The target is an HNH endonuclease with this sequence: MWKRKGRKDRRAARPVPMELCDLCARVFPEDEAVTGYVPDSSAVHATNEWFDGLRLITACSDDHFDVIKDGYAHRPFVDEELWAAKLTRALTTGPPALSMDQLGCRTGLQEPQIRAAVAWHNERMREAQQRSDP

The starting binder is an antibody Fv: VH: EVQLVQSGAEVKKPGSSVKVSCKASGYTFTDYIISWVRQAPGQGLEWMGEIFTSSGSTYYAQKFQGRVTITADESTSTAYMELSSLRSEDTAVYYCARSDIYDETPLEYWGQGTLVTVSS VL: NFMLTQPHSVSESPGKTVTISCTRSSGSKFIIEFQWYQQRPGSAPTTVIYRDSERASGVPDRFSGSIDSSSNSASLTISGLKTEDEADYYCQSSEFFSPPLVFGGGTKLTVL

This is the structural model for those sequences.
Amino acid sequence: MWKRKGRKDRRAARPVPMELCDLCARVFPEDEAVTGYVPDSSAVHATNEWFDGLRLITACSDDHFDVIKDGYAHRPFVDEELWAAKLTRALTTGPPALSMDQLGCRTGLQEPQIRAAVAWHNERMREAQQRSDP
Amino acid sequence: EVQLVQSGAEVKKPGSSVKVSCKASGYTFTDYIISWVRQAPGQGLEWMGEIFTSSGSTYYAQKFQGRVTITADESTSTAYMELSSLRSEDTAVYYCARSDIYDETPLEYWGQGTLVTVSS
Amino acid sequence: NFMLTQPHSVSESPGKTVTISCTRSSGSKFIIEFQWYQQRPGSAPTTVIYRDSERASGVPDRFSGSIDSSSNSASLTISGLKTEDEADYYCQSSEFFSPPLVFGGGTKLTVL
């Protein structure tokens, strides 16, 4: 029985999973990441609705994470924004045309929430049109 | 009782303008949208535009952009539609109709209509 | 940016059932919702069906609305047909519950 012992330190770096810091854009090893979720009414998850309204933050240090977290803490959480994001996901991933009942099933929203979200979205679209006409 | 009462019939010459009024009663005027829809003789319904009476914000059908102006006067609960540069094909009955600010597309209540005749 | 297609006319006998179709032209992603209006000769339109299947106040339950999202269409069904149902019927839709509002060309219902 032989043992592998005392291998020389290699010059070639062994690949490790790398991450990008959301604050400074530094590329760094994944095992050094500070991660967590912050409230964000614009965020929906692609496949797991438990994370809807939450944005995953990845930072290279606790200090950078706290800066990002503080930034999001000053942003208002708007229920209609979240509901509109859920509707957009359903319309993007579903059939070309969806009824109110199908939207309810796909999003888990009640009709009053769906109508409020669409009204909010339409108002935001009108405001964006005004700004884009400079 | 929700009512939309429109101004009387008008006869106009080509190239002139017409302004049709729509007086609302029986509800809070600023909680709703007023749309304008026209119907040429023997033809179907055609949406012209709308106004959010709370803000004065308007949206016009592309066909009428530049010729139609929709306004509202909160103090009199009256909406107005003005159509300029009239042509004979603008001969139609003009309707106002109300929709909910949160349910913009169903036209719940309709005015009685105003015939505008454009003749040379 | 879409059109609504209705048959120009339909006819049926009193007591029978008629269905008026409305098909929306479009391949874009959107939220389907249809309204139906009745217009008798010389009168303003009145709302019959809103939000696909809801009857407006005072509309008899023999009027019903339905949609088929797979074919991008709506139907107005009138059972127990009466002579006072003779009118023009218009469907209406929009994209994302907002203007522009688009009307179908209308269907003349004759009750023979």

Residues are numbered sequentially along each chain, and the binder's are labelled heavy or light. All structures and outcomes here are computed predictions, untested in the laboratory.

In the starting model, CDR-L1 lies along a target loop, with light Phe30 and Ile32 making backbone hydrogen bonds to it. Light Ile31 and Phe97 cover a hydrophobic patch that includes target Leu91, Met100, Leu103 and Val118. Salt bridges link target Arg115 to heavy Asp103 and light Glu33, and target Arg126 to heavy Glu50 and Glu104.

What does light K29V do, given that the lysine rests against target Leu91, Pro95 and Pro96 and hydrogen bonds to the Gly94 backbone?

Result: Predicted binding is reduced, so the starting design remains the template for the next candidate. The model cannot place this variant reliably, leaving the cause unclear.

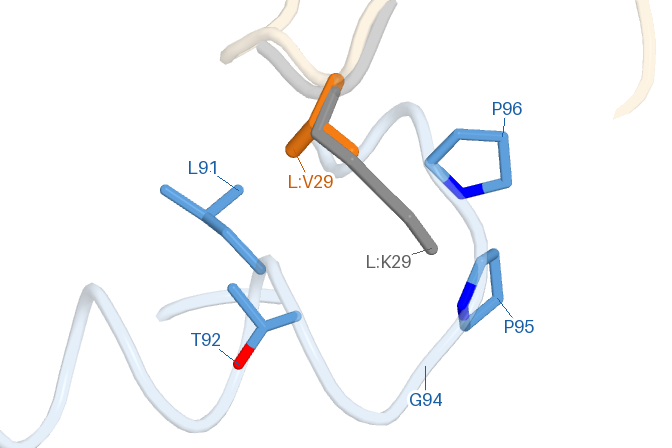
Light K29V near target Leu91, Gly94, Pro95 and Pro96, with the old side chain gray, the new one orange and target residues blue. Here and below, any dashes link polar atoms that lie close in one sampled model; the text counts only contacts that most of the models share.

How does light F97L fare, replacing a CDR-L3 ring that touches target Met100 and Val118?

Result: Predicted affinity increases, and this candidate becomes the template. Leucine keeps the Val118 contact, while light Phe96 and Ser98 settle against target His121 and Asn122, respectively. The smaller side chain may let its loop fit the helix better, although light Ile31 loses target Leu91.

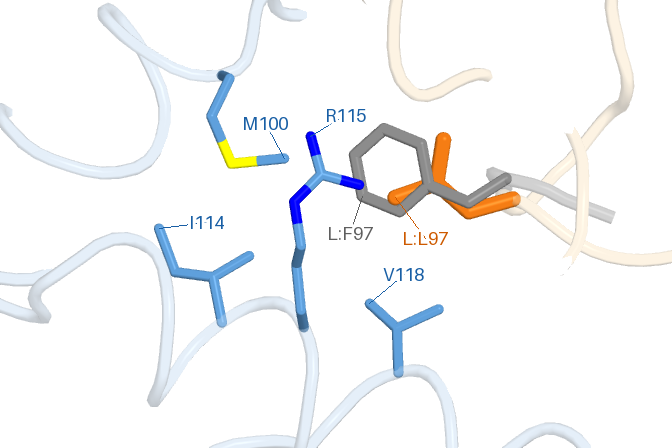
Light F97L beside target Met100, Ile114, Arg115 and Val118.

Light Ser28 grazes target Pro96, light Ile31 meets target Leu103, and light Ser98 hydrogen bonds to target Asn122. What follows from light S28L, I31M and S98Q together?

Result: Predicted affinity decreases. Methionine adds contact with target Met100, glutamine preserves the hydrogen bond, and leucine stays peripheral. These contacts do not explain the decline.

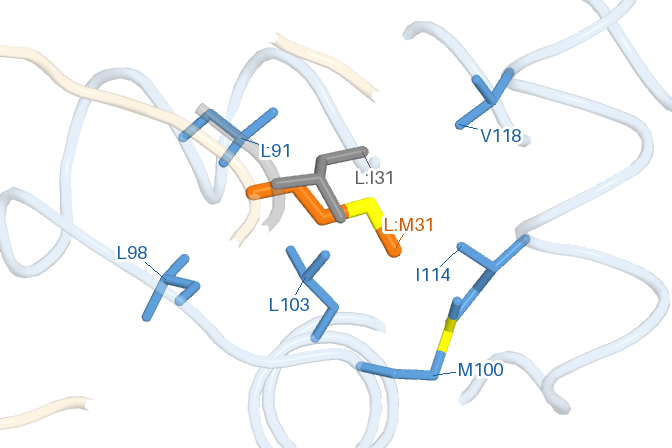
Light I31M among target Leu91, Leu98, Met100 and Leu103.

What about heavy E104P with light K29G and F30G? In the template, the glutamate pairs with target Arg126 and the lysine touches target Leu91. The phenylalanine lies on target Ala97 while its backbone bonds to Pro96 and Leu98.

Result: Predicted binding is improved, and all three substitutions carry forward. Light Gly30 keeps the backbone bonds, which need no side chain. The glutamate's salt bridge and light Phe96's contacts with target His121 and Asn122 disappear, but heavy Tyr102 reaches target Ala119 and light Ile31 regains target Leu91. Flexible glycines and a constraining proline may help the loops settle, though their effects cannot be separated.

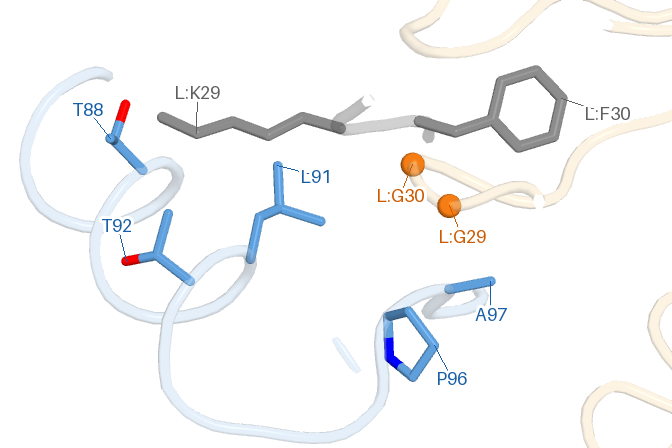
Light F30G and K29G near target Leu91, Pro96 and Ala97.

Heavy Ile101 skims target Ala119, light Ile31 contacts target Leu91 and Leu103, and light Ile32 lies along target Ala97 and Leu98. How do heavy I101V and light I31F and I32L affect the design?

Result: Predicted binding is reduced. Light Phe31 trades target Leu91 for Ser99 and Met100, and light Leu32 keeps its backbone bond to target Leu98 but no longer packs against it. Light Gly30 switches a backbone bond from target Pro96 to Leu91. No single substitution can be blamed.

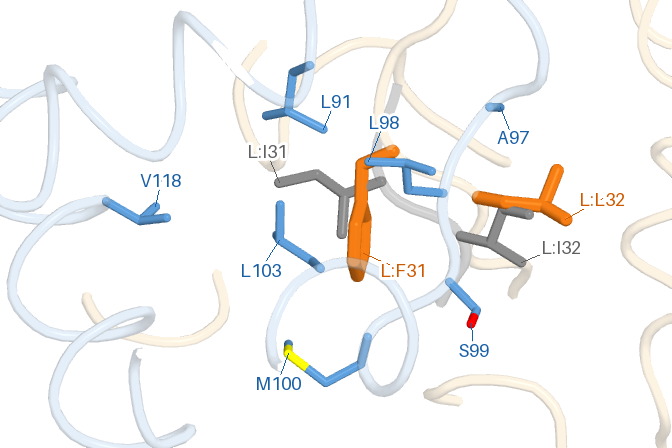
Light I31F and I32L by target Ala97, Leu98, Ser99, Met100 and Leu103.

What happens with heavy F52Y and light G29L and G30F? Heavy Phe52 leans on target Arg126, light Gly29 brushes the target loop, and light Gly30 bonds to its backbone at Pro96 and Leu98.

Result: Predicted affinity decreases. Tyrosine retains the Arg126 contact and leucine finds no stable partner. Light Phe30 touches target Leu91 but loses the backbone bonds, a plausible cost. Phenylalanine made those bonds in the starting design, so its surroundings probably matter.

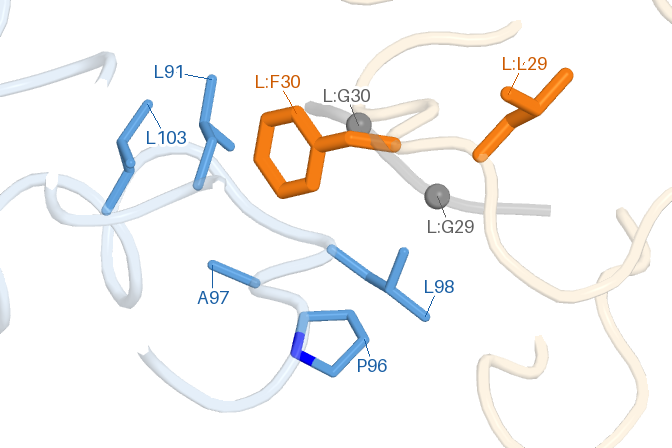
Light G30F and G29L near target Leu91, Pro96, Ala97 and Leu98.

Does light P100G matter, when this CDR-L3 proline has no lasting contact with the target?

Result: Predicted binding is unchanged, and the template stays. Glycine makes no lasting contact either. Elsewhere, heavy Ser57 and Tyr59 gain target contacts while heavy Phe52 and light Ile31 and Leu97 lose some, perhaps an even trade.

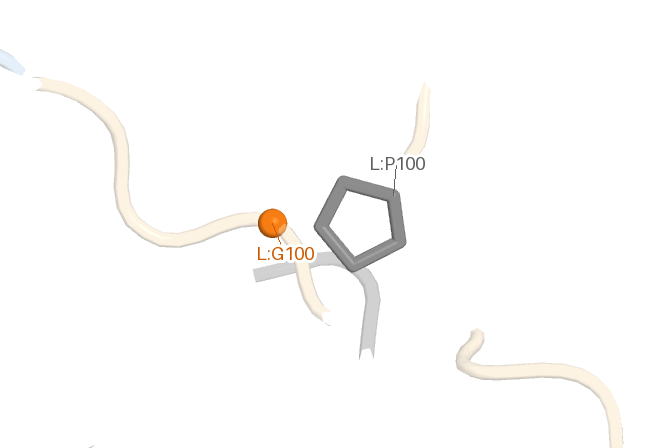
Light P100G, with no target residue near enough to draw.

Heavy Ser57 just reaches target Arg126 and Gln130, heavy Asp103 pairs with target Arg115, and light Gly30 holds the target loop's backbone. What comes of heavy S57T and D103A with light G30Y?

Result: Predicted binding is reduced. Threonine sits more firmly on Arg126 and Gln130, and tyrosine adds target Ala97 while keeping the backbone bonds. Alanine, however, cannot balance the charge of Arg115. The lost salt bridge is the likeliest cause, though it is not tested alone.

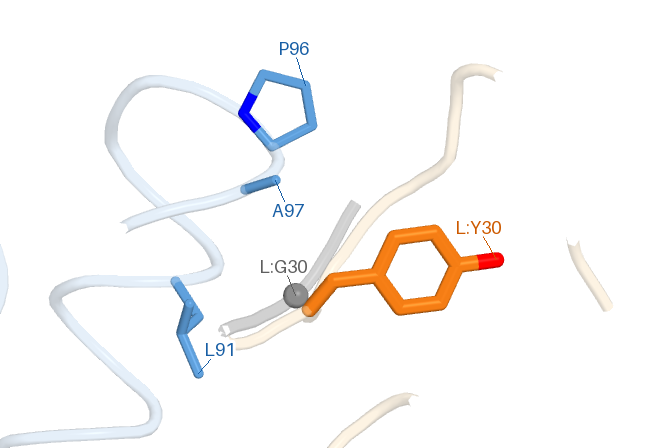
Light G30Y beside target Leu91, Pro96 and Ala97.

How does heavy Y102L combine with light G30F and I32D? The tyrosine touches target Ala119, both light residues bond to the target loop's backbone, and the isoleucine also covers target Ala97 and Leu98.

Result: For this candidate, predicted affinity decreases. The backbone bonds survive and light Phe30 meets Ala97, but light Asp32 loses the isoleucine's packing and heavy Leu102 only grazes the target. Placing a charge against nonpolar residues may be costly.

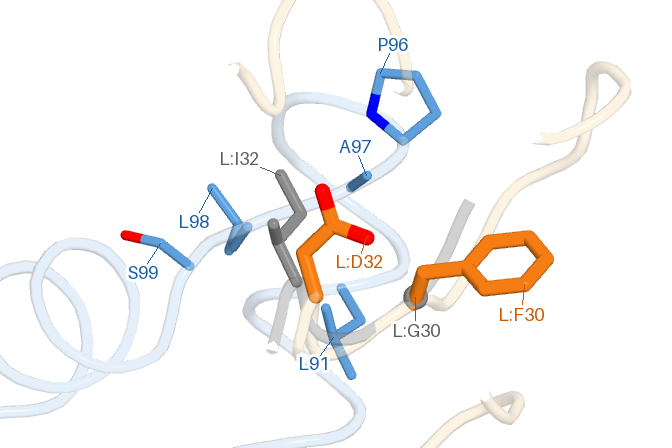
Light G30F and I32D along target Pro96, Ala97, Leu98 and Ser99.

What if light I31F, I32L and P100G come together? The isoleucines cover target Leu91, Leu103, Ala97 and Leu98, while the proline has no regular partner.

Result: Predicted affinity increases, making this the new template. Light Phe31 spans target Ser99, Met100 and Leu103, and light Leu32 keeps target Ala97 and the Leu98 backbone bond. The binder shifts: heavy Ser55 and Ser57 hydrogen bond to target Glu123, and Ser57 replaces heavy Phe52 against target Arg126. Neither the CDR-L1 pair nor the glycine brought a gain in its earlier candidate, so they may cooperate, with a more flexible CDR-L3 accommodating the new packing.

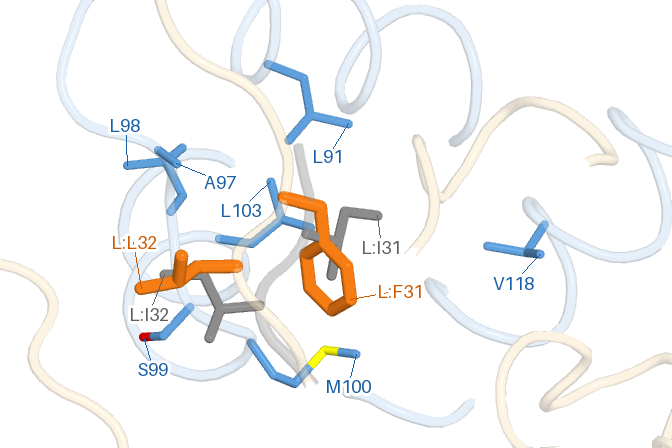
Light I31F and I32L with target Ala97, Leu98, Ser99, Met100 and Leu103.

What does heavy I101V do alone, where the isoleucine only brushes target Ala119?

Result: Predicted binding is unchanged, and isoleucine stays. Valine faintly touches target Ala119 and Arg126, suggesting that the missing methyl group contributes little here.

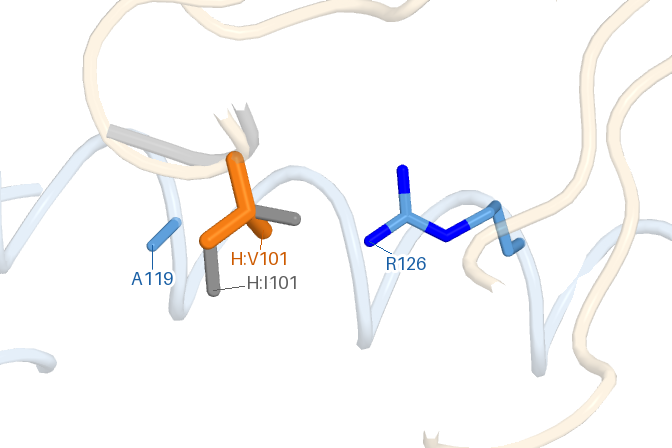
Heavy I101V near target Ala119 and Arg126.

Heavy Tyr102 now lies across target Arg115, Ala116 and Ala119, whereas heavy Ser54 and light Ala56 lack consistent contacts. What is the effect of heavy S54E and Y102L with light A56P?

Result: Predicted affinity holds about level, and the template is kept. Glutamate and proline find no partners, and leucine only skims the tyrosine's site. The ring appears dispensable.

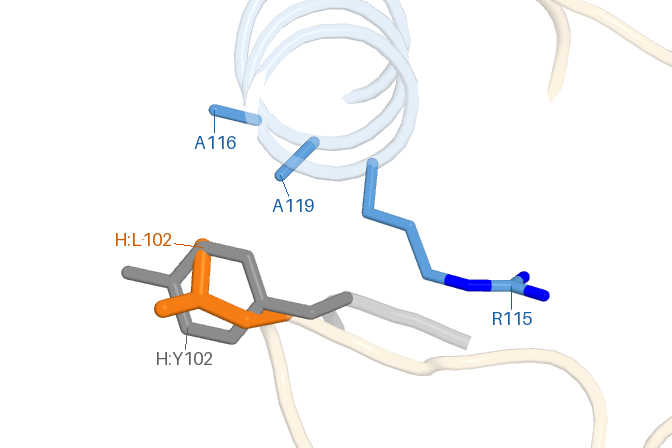
Heavy Y102L beside target Arg115, Ala116 and Ala119.

And if heavy Y102L, removing that same ring, accompanies light F31I and L97P? Light Phe31 covers target Ser99, Met100 and Leu103, and light Leu97 nestles among target Leu87, Thr88, Leu91, Val118 and His121.

Result: Predicted binding is again unchanged, so nothing carries forward. Isoleucine contacts Leu91 and Leu103, proline retains only a backbone bond to His121, and heavy Leu102 remains marginal. Why so much lost packing is tolerated is not evident from the contacts.

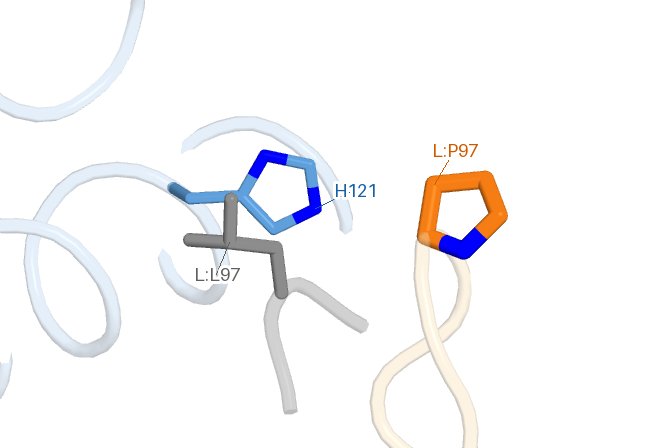
Light L97P near target His121, with the old binder overlaid on the new pose.

Light Arg51 sits close to the similarly charged target Arg115. What does light R51M do?

Result: Predicted affinity stays about the same, and arginine remains. Methionine removes the like charge but makes only glancing contact with target Glu111 and Arg115, so that repulsion probably costs little overall.

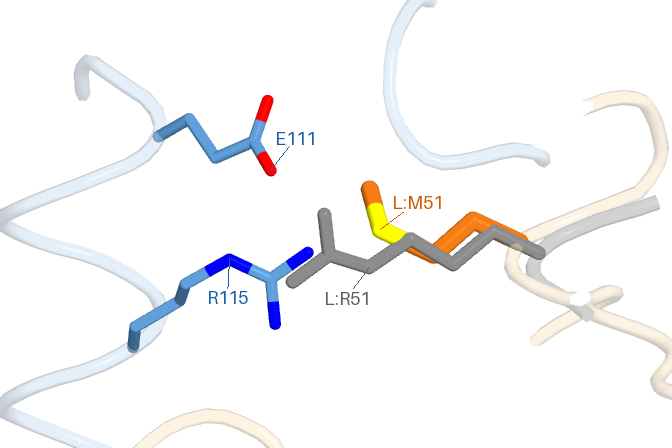
Light R51M near target Glu111 and Arg115.

The best design carries heavy E104P and light K29G, F30G, I31F, I32L, F97L and P100G. Its predicted binding is greatly improved over the start, with moderate confidence in the modelled interface. Its sequence is: VH: EVQLVQSGAEVKKPGSSVKVSCKASGYTFTDYIISWVRQAPGQGLEWMGEIFTSSGSTYYAQKFQGRVTITADESTSTAYMELSSLRSEDTAVYYCARSDIYDPTPLEYWGQGTLVTVSS VL: NFMLTQPHSVSESPGKTVTISCTRSSGSGGFLEFQWYQQRPGSAPTTVIYRDSERASGVPDRFSGSIDSSSNSASLTISGLKTEDEADYYCQSSEFLSPGLVFGGGTKLTVL

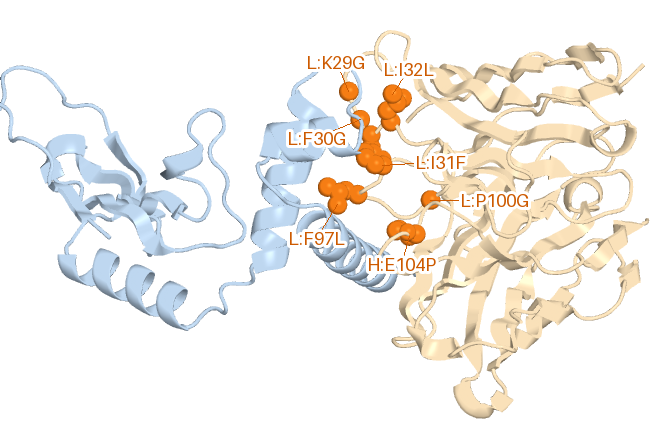
The final complex, with the target pale blue, the binder pale orange and side chains that differ from the start as orange spheres.

The predictions favor a binder that pairs its backbone with the target loop around Leu98 and covers the neighboring hydrophobic patch. The preferred combination has glycines at light 29, 30 and 100, phenylalanines at light 31 and 96, and leucines at light 32 and 97. Only light Leu97 shows its benefit as a lone substitution.

Around that core, the favored design keeps acidic partners for the target's arginines: heavy Asp103 and light Glu33 for Arg115, and heavy Glu50 for Arg126. Small hydroxyl side chains at heavy 55 and 57 reach target Glu123, while heavy 101 and 102 and light 51 appear tolerant of change.

The predictions argue against valine at light 29 and, less certainly because the substitutions were grouped, against restoring a ring at light 30, putting aspartate at light 32 or removing the acid at heavy 103.